The target was an LYR motif-containing protein from Mesangiospermae.

Target sequence: MRGGLIWATADDLAKNRGRVLSLYRQILRSLNSPALPFSLAVRLQKKAEVRAMFMLGSEEQSLHNIQDLIDAAEYSLSVLRKGEIP

Starting nanobody, numbered sequentially: QVQLQESGGGLVQPGSSLRLSCAASGFNFGIRAMHWVRQAPGKGPEWVSSITVVAGETNYATSVKGRFSISRDNPSKTLYLQMNSLRPEDSAVYYCARDRFLGFLPSPSYIAYRGQGTQVTVSS

Predicted structure:
Amino acid sequence: MRGGLIWATADDLAKNRGRVLSLYRQILRSLNSPALPFSLAVRLQKKAEVRAMFMLGSEEQSLHNIQDLIDAAEYSLSVLRKGEIP
Amino acid sequence: QVQLQESGGGLVQPGSSLRLSCAASGFNFGIRAMHWVRQAPGKGPEWVSSITVVAGETNYATSVKGRFSISRDNPSKTLYLQMNSLRPEDSAVYYCARDRFLGFLPSPSYIAYRGQGTQVTVSS
């Protein structure tokens, strides 16, 4: 029975790392979109912030907290793609 | 489960100061942008202030800029709001709130979670 295996197993962490890397690349790429109302300086600042946040997030070991961060990143990407920056 | 617990409100006279605290748990506090939002009786929610993560940028509603100061202590997972020169129109329930974004795009329009609130009443 796999009742406790929905937690942070090595397999779960590997799946999350692949998803996290994909989100990281997509967010950075989306910040280059000319549809966004960002100057070059703002784009560079936002990219640096994204890199730092993903590095800090990579140290997270709680499966719950990792999923929460992935959800936030997915939502952020969806907003960037729509060009609806607050 | 995300928990946010505000404290530090009270009844004060105009011109007074108060410091609000918000204890956070159940999420990675250190990489999430945080906000203060307030709601006066019979009115909708009003954004007050935001603080980012990496750059530590702070932003304020025009009505409080120069009087209020937002800060955070990531090791203790605590958000603060220092309120100076309080006015009667600052009377409200104050909520701390977590941004829905991963923190590089803080916005009051994307707040996902808030606490129970702490009452601030400014009256002569």

All structures and outcomes were computed predictions, not measurements.

The first round made the replacement Phe101→Gly in the binder's CDR3, removing a ring that lay against the target's Tyr75, Ser76 and Val79. In predicted binding, the variant was superior to the start and became the running best. Glycine only grazed that helix, while the binder's Phe104 gained contact with target Leu31. Removing the ring may have let the loop settle more favorably.

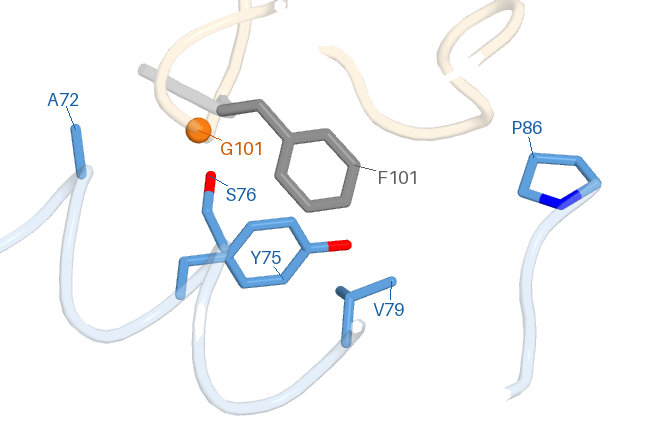
Phe101→Gly beside target Ala72, Tyr75, Ser76 and Val79, with the old side chain gray, the new residue orange and target residues blue. Each close-up shows one of several predicted models, with close polar atoms joined by dashes; only those that persist from model to model count as bonds in the text.

Arg98→Leu, also in CDR3, replaced a residue salt-bridged to target Asp68. Predicted affinity showed no real departure from the running best, and arginine stayed. Leucine made no lasting target contact, but a bridge appeared between binder Glu57 and target Lys46, perhaps offsetting the loss.

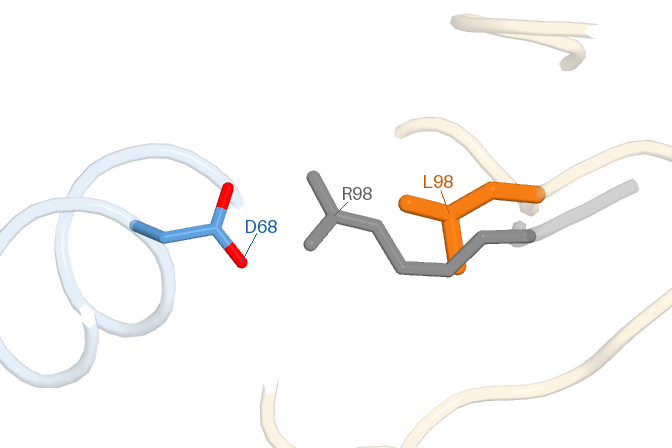
Arg98→Leu beside target Asp68.

In CDR2, Val54→Tyr enlarged a side chain that rested on target Ala52. When it was introduced, modelled binding was essentially unchanged, and it was not kept. Tyrosine reached target Glu49 as well as Ala52, but the wider contact apparently added little.

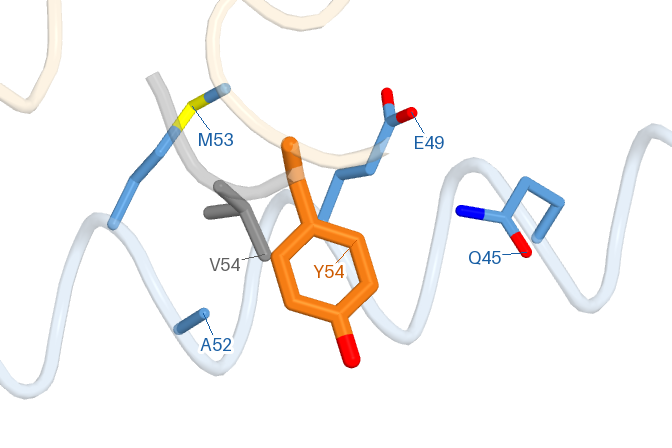
Val54→Tyr beside target Gln45, Glu49, Ala52 and Met53.

Arg100→His altered a CDR3 residue that paired with target Asp71 and leaned on Tyr75. The variant was predicted to bind on par with the running best and was set aside. Histidine kept only the Tyr75 contact, suggesting that this salt bridge was dispensable.

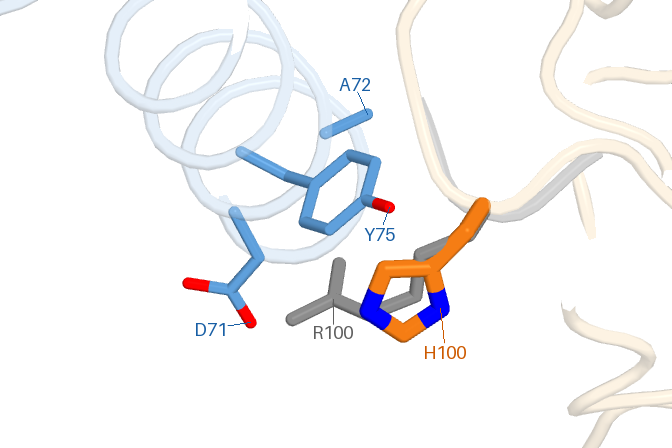
Arg100→His beside target Asp71, Ala72 and Tyr75.

Tyr110→Met exchanged a CDR3 ring that, at this stage, only brushed target Tyr75. Computed affinity stayed about level with the running best, so tyrosine remained. Methionine lay more closely against Tyr75, while binder Phe104 lost target Leu31, possibly an even trade.

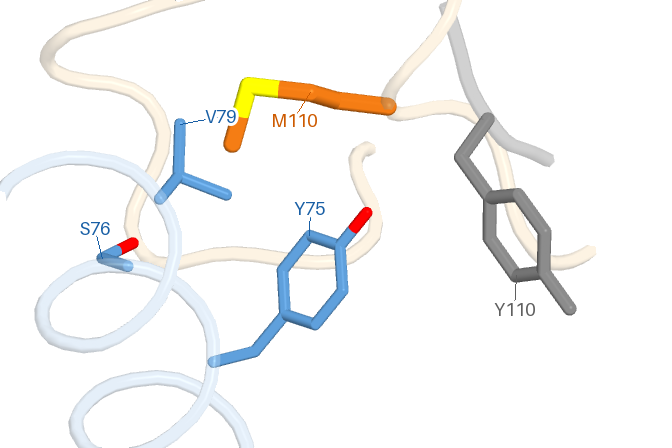
Tyr110→Met beside target Tyr75, Ser76 and Val79.

In CDR1, Phe27→Ser removed a ring in light contact with target Asn65 and Asp68. Predicted binding was weakened, and the replacement was dropped. Serine just reached Asn65, and the neighboring binder Asn28 lost its hydrogen bond to target Glu60. The ring may have served mainly to support the loop's shape.

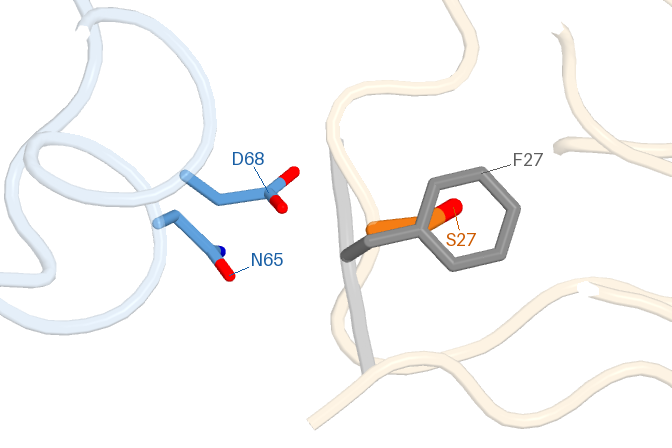
Phe27→Ser beside target Asn65 and Asp68.

Val53→Ala trimmed a CDR2 side chain that skimmed target Leu56. The variant was expected to bind about as well as the running best and was not adopted. Alanine lightly touched target Met53 instead, and valine's extra bulk seemed to matter little.

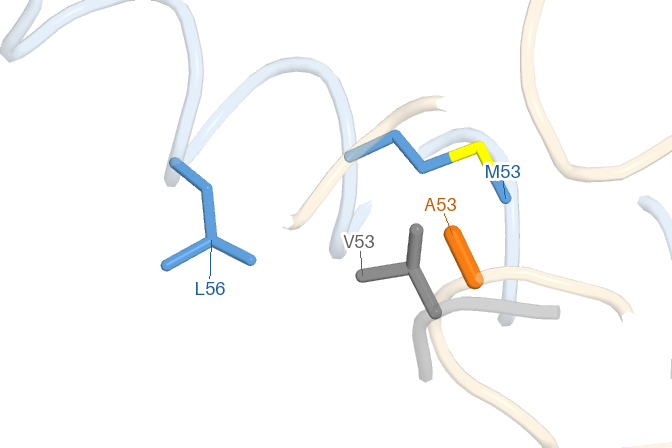
Val53→Ala beside target Met53 and Leu56.

The next round combined Val53→Ala with Gly56→Ser, at a CDR2 position that had lacked stable contact with the target. Predicted affinity improved over the running best, and both replacements were carried forward. Ser56 formed a hydrogen bond to target Glu49, and binder Glu57 traded its bond to target Gln45 for a salt bridge with Lys46. Since Val53→Ala alone had been neutral, the gain probably came from serine, whose hydroxyl suits a carboxylate partner.

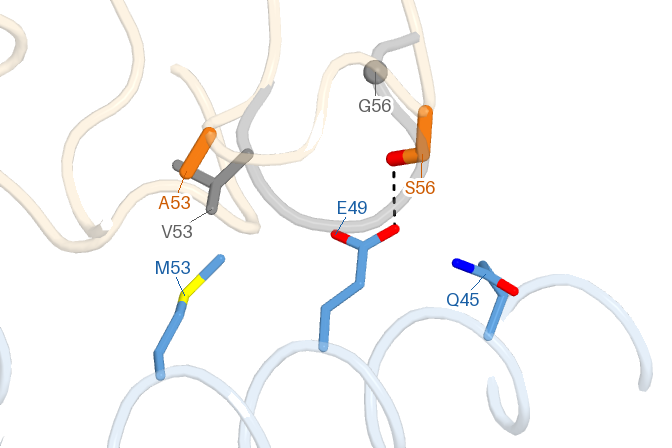
Gly56→Ser and Val53→Ala beside target Gln45, Glu49 and Met53, with the old binder laid onto the new pose.

Ser56→Gln lengthened the side chain bonded to target Glu49. With it in place, modelled binding was weakened, so serine stayed. Glutamine found no steady partner, which suggests that the bond required a short donor close to the backbone.

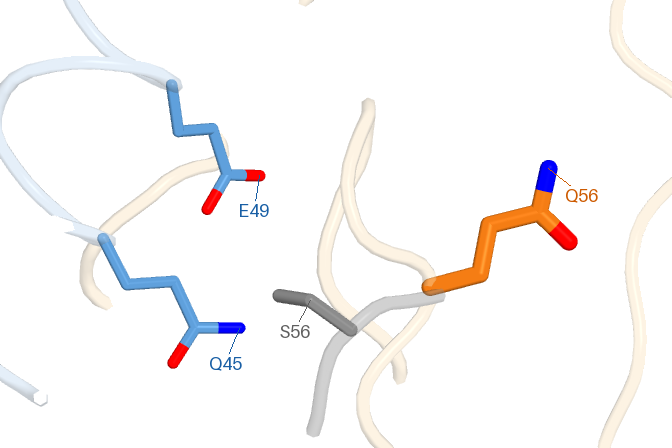
Ser56→Gln beside target Gln45 and Glu49.

Arg98→Gly removed the whole side chain that bridged to target Asp68. In predicted binding, the variant was inferior to the running best and was discarded. Glycine had no persistent target contact. Leucine had lost the same bridge without penalty in an earlier background, so the cost here may have come from lost bulk or a looser CDR3 backbone.

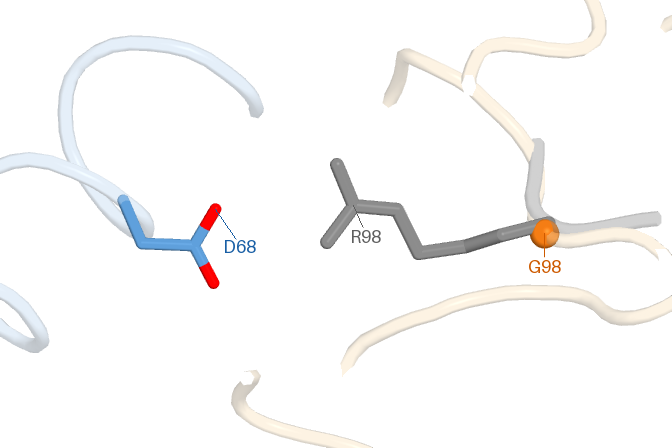
Arg98→Gly beside target Asp68.

Arg100→Lys and Ser107→Pro came together in CDR3, where the arginine lay against target Tyr75 and the serine grazed Tyr75, Val79 and Pro86. Computed affinity declined from the running best, and neither was kept. Lysine preserved the Tyr75 contact, whereas proline did not engage the target. Proline's rigidity may have distorted the loop, though the two effects were not separated.

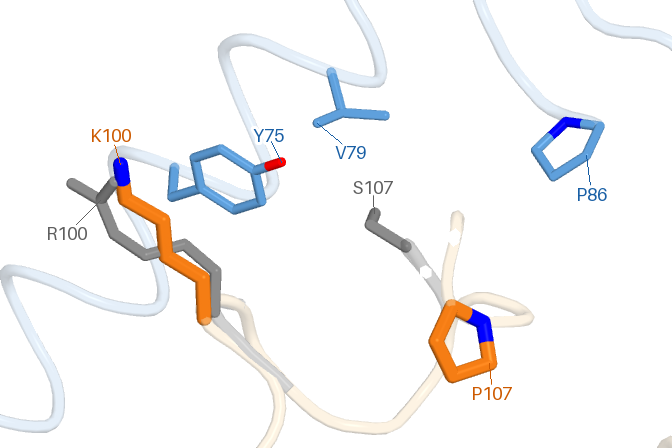
Arg100→Lys and Ser107→Pro beside target Tyr75, Val79 and Pro86.

Gly101→Val was paired with Tyr110→His. The glycine had sat lightly over target Ala72, Tyr75 and Ser76, and the tyrosine now rested on Tyr75. When both were introduced, predicted binding was greatly weakened, and the pair was rejected. Valine pressed against Tyr75 and Ser76, histidine held no steady contact, and binder Pro108 lost target Pro86. Crowding at position 101 would fit the earlier preference for glycine over phenylalanine, but histidine could also have been responsible.

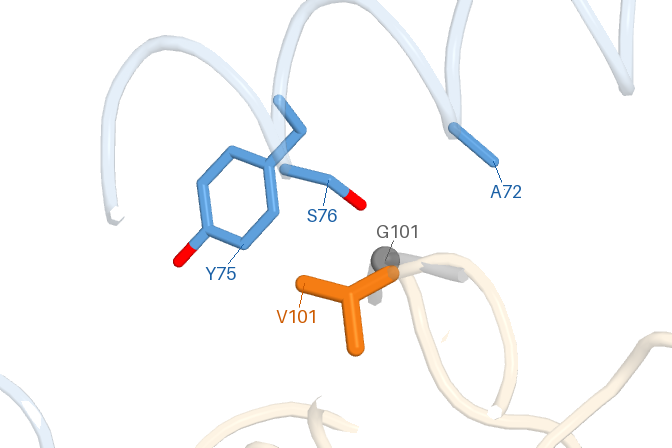
Gly101→Val beside target Ala72, Tyr75 and Ser76.

Asn28→Tyr placed a ring in CDR1, where asparagine now had only slight contact with target Gly57 and Glu60. The variant was predicted to bind less well than the running best and was set aside. Tyrosine lay against Glu60 and hydrogen-bonded to it, so the contacts did not explain the decline.

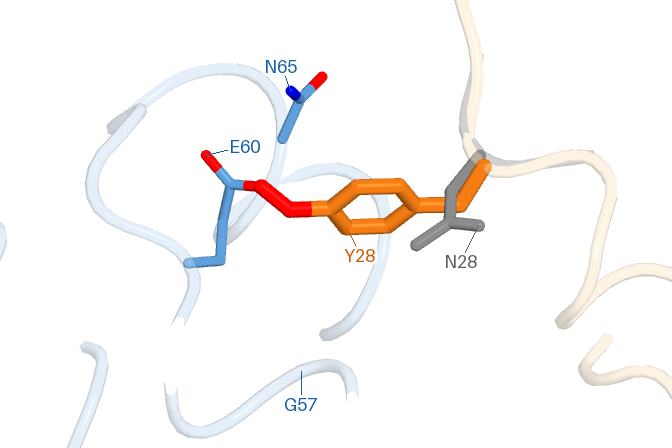
Asn28→Tyr beside target Gly57, Glu60 and Asn65.

Asn28→Phe replaced the same lightly engaged asparagine with a ring lacking the hydroxyl. Predicted affinity improved, and this variant became the running best. Phenylalanine nestled among target Leu56, Gly57, Glu60, Asn65 and Asp68, with a backbone hydrogen bond to Asp68. Binder Gly26 gained a backbone bond to target His64, although CDR3 gave up some nonpolar contacts. Tyrosine's hydroxyl may have kept its ring from seating in this way.

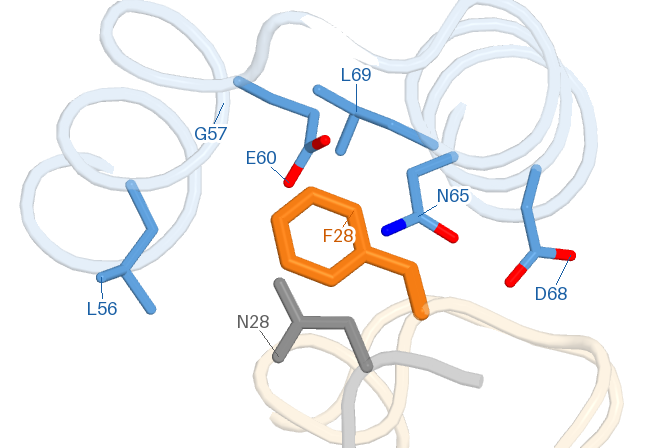
Asn28→Phe beside target Leu56, Gly57, Glu60, Asn65 and Asp68.

Glu57→Trp and Arg100→Tyr replaced, respectively, the salt-bridge partner of target Lys46 and a residue lying on target Tyr75. Together they weakened modelled binding and were not retained. Tryptophan made no stable contact, and although Tyr100 still met Tyr75, binder Tyr110 lost its hold on target Tyr75, Val79 and the Glu84 backbone. Either the missing bridge or the disturbance of Tyr110 could have accounted for the result.

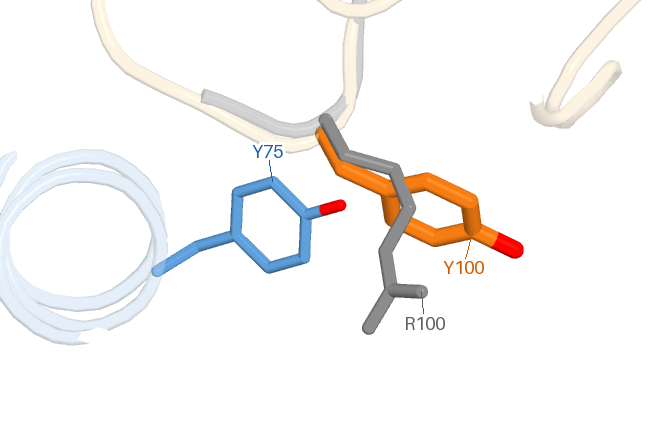
Arg100→Tyr beside target Tyr75.

Gly26→Asp added a charge to a CDR1 residue whose backbone bonded to target His64. Expected affinity hardly departed from the running best, and glycine stayed. Aspartate kept the same bond, presumably because it did not depend on the side chain.

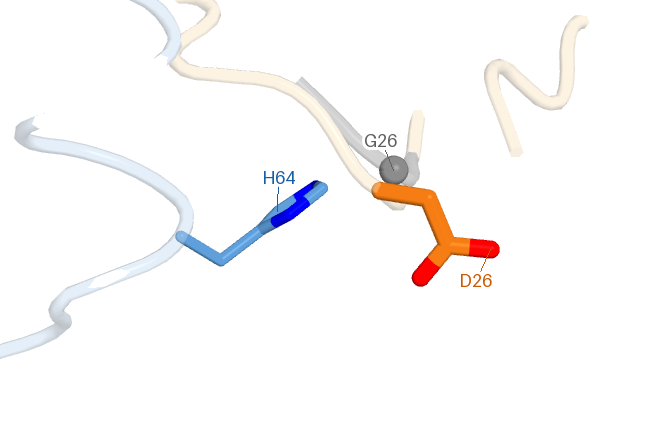
Gly26→Asp beside target His64.

The best design overall carried Asn28→Phe, Val53→Ala, Gly56→Ser and Phe101→Gly. It was predicted to bind far better than the start, with a confidently modelled interface.

Its sequence: QVQLQESGGGLVQPGSSLRLSCAASGFFFGIRAMHWVRQAPGKGPEWVSSITAVASETNYATSVKGRFSISRDNPSKTLYLQMNSLRPEDSAVYYCARDRGLGFLPSPSYIAYRGQGTQVTVSS

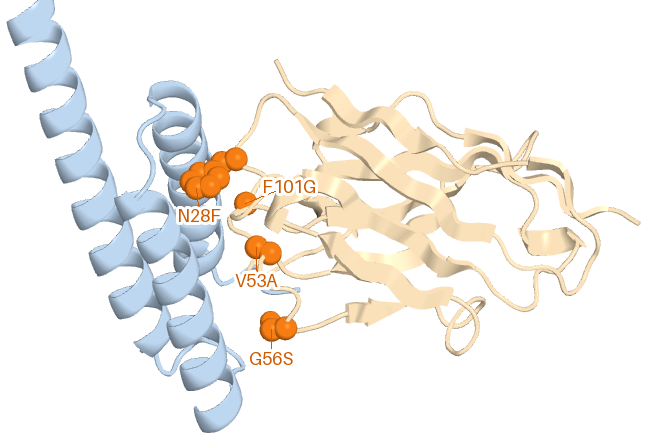
The final complex, with the target pale blue, the binder pale orange and side chains that differ from the start as orange spheres.

The predictions favored a binder that laid nonpolar side chains across the target's helices. In CDR3, Leu102 covered target Met53, Phe54, Ala72 and Ala73, while Phe104 reached target Leu31, Val50 and Met53, although neither binder residue was varied. Tyr110 lay against target Tyr75, Val79 and Pro86, and methionine had been tolerated in its place. In CDR1, phenylalanine was preferred at both 27 and 28. The favored polar contacts were a short hydroxyl at binder position 56 for target Glu49, an acid at 57 for target Lys46, and arginines at 32 and 98 for target Asp68, though bulk seemed to matter more than charge at 98. Position 101 did best as glycine, while 26, 53, 54 and 100 each tolerated a single replacement.

The predictions argued against serine at binder position 27, tyrosine at 28, glutamine at 56, glycine at 98 and a bulky side chain at 101. Proline at 107, histidine at 110 and tryptophan at 57 were also suspect, but each was tried only alongside another replacement.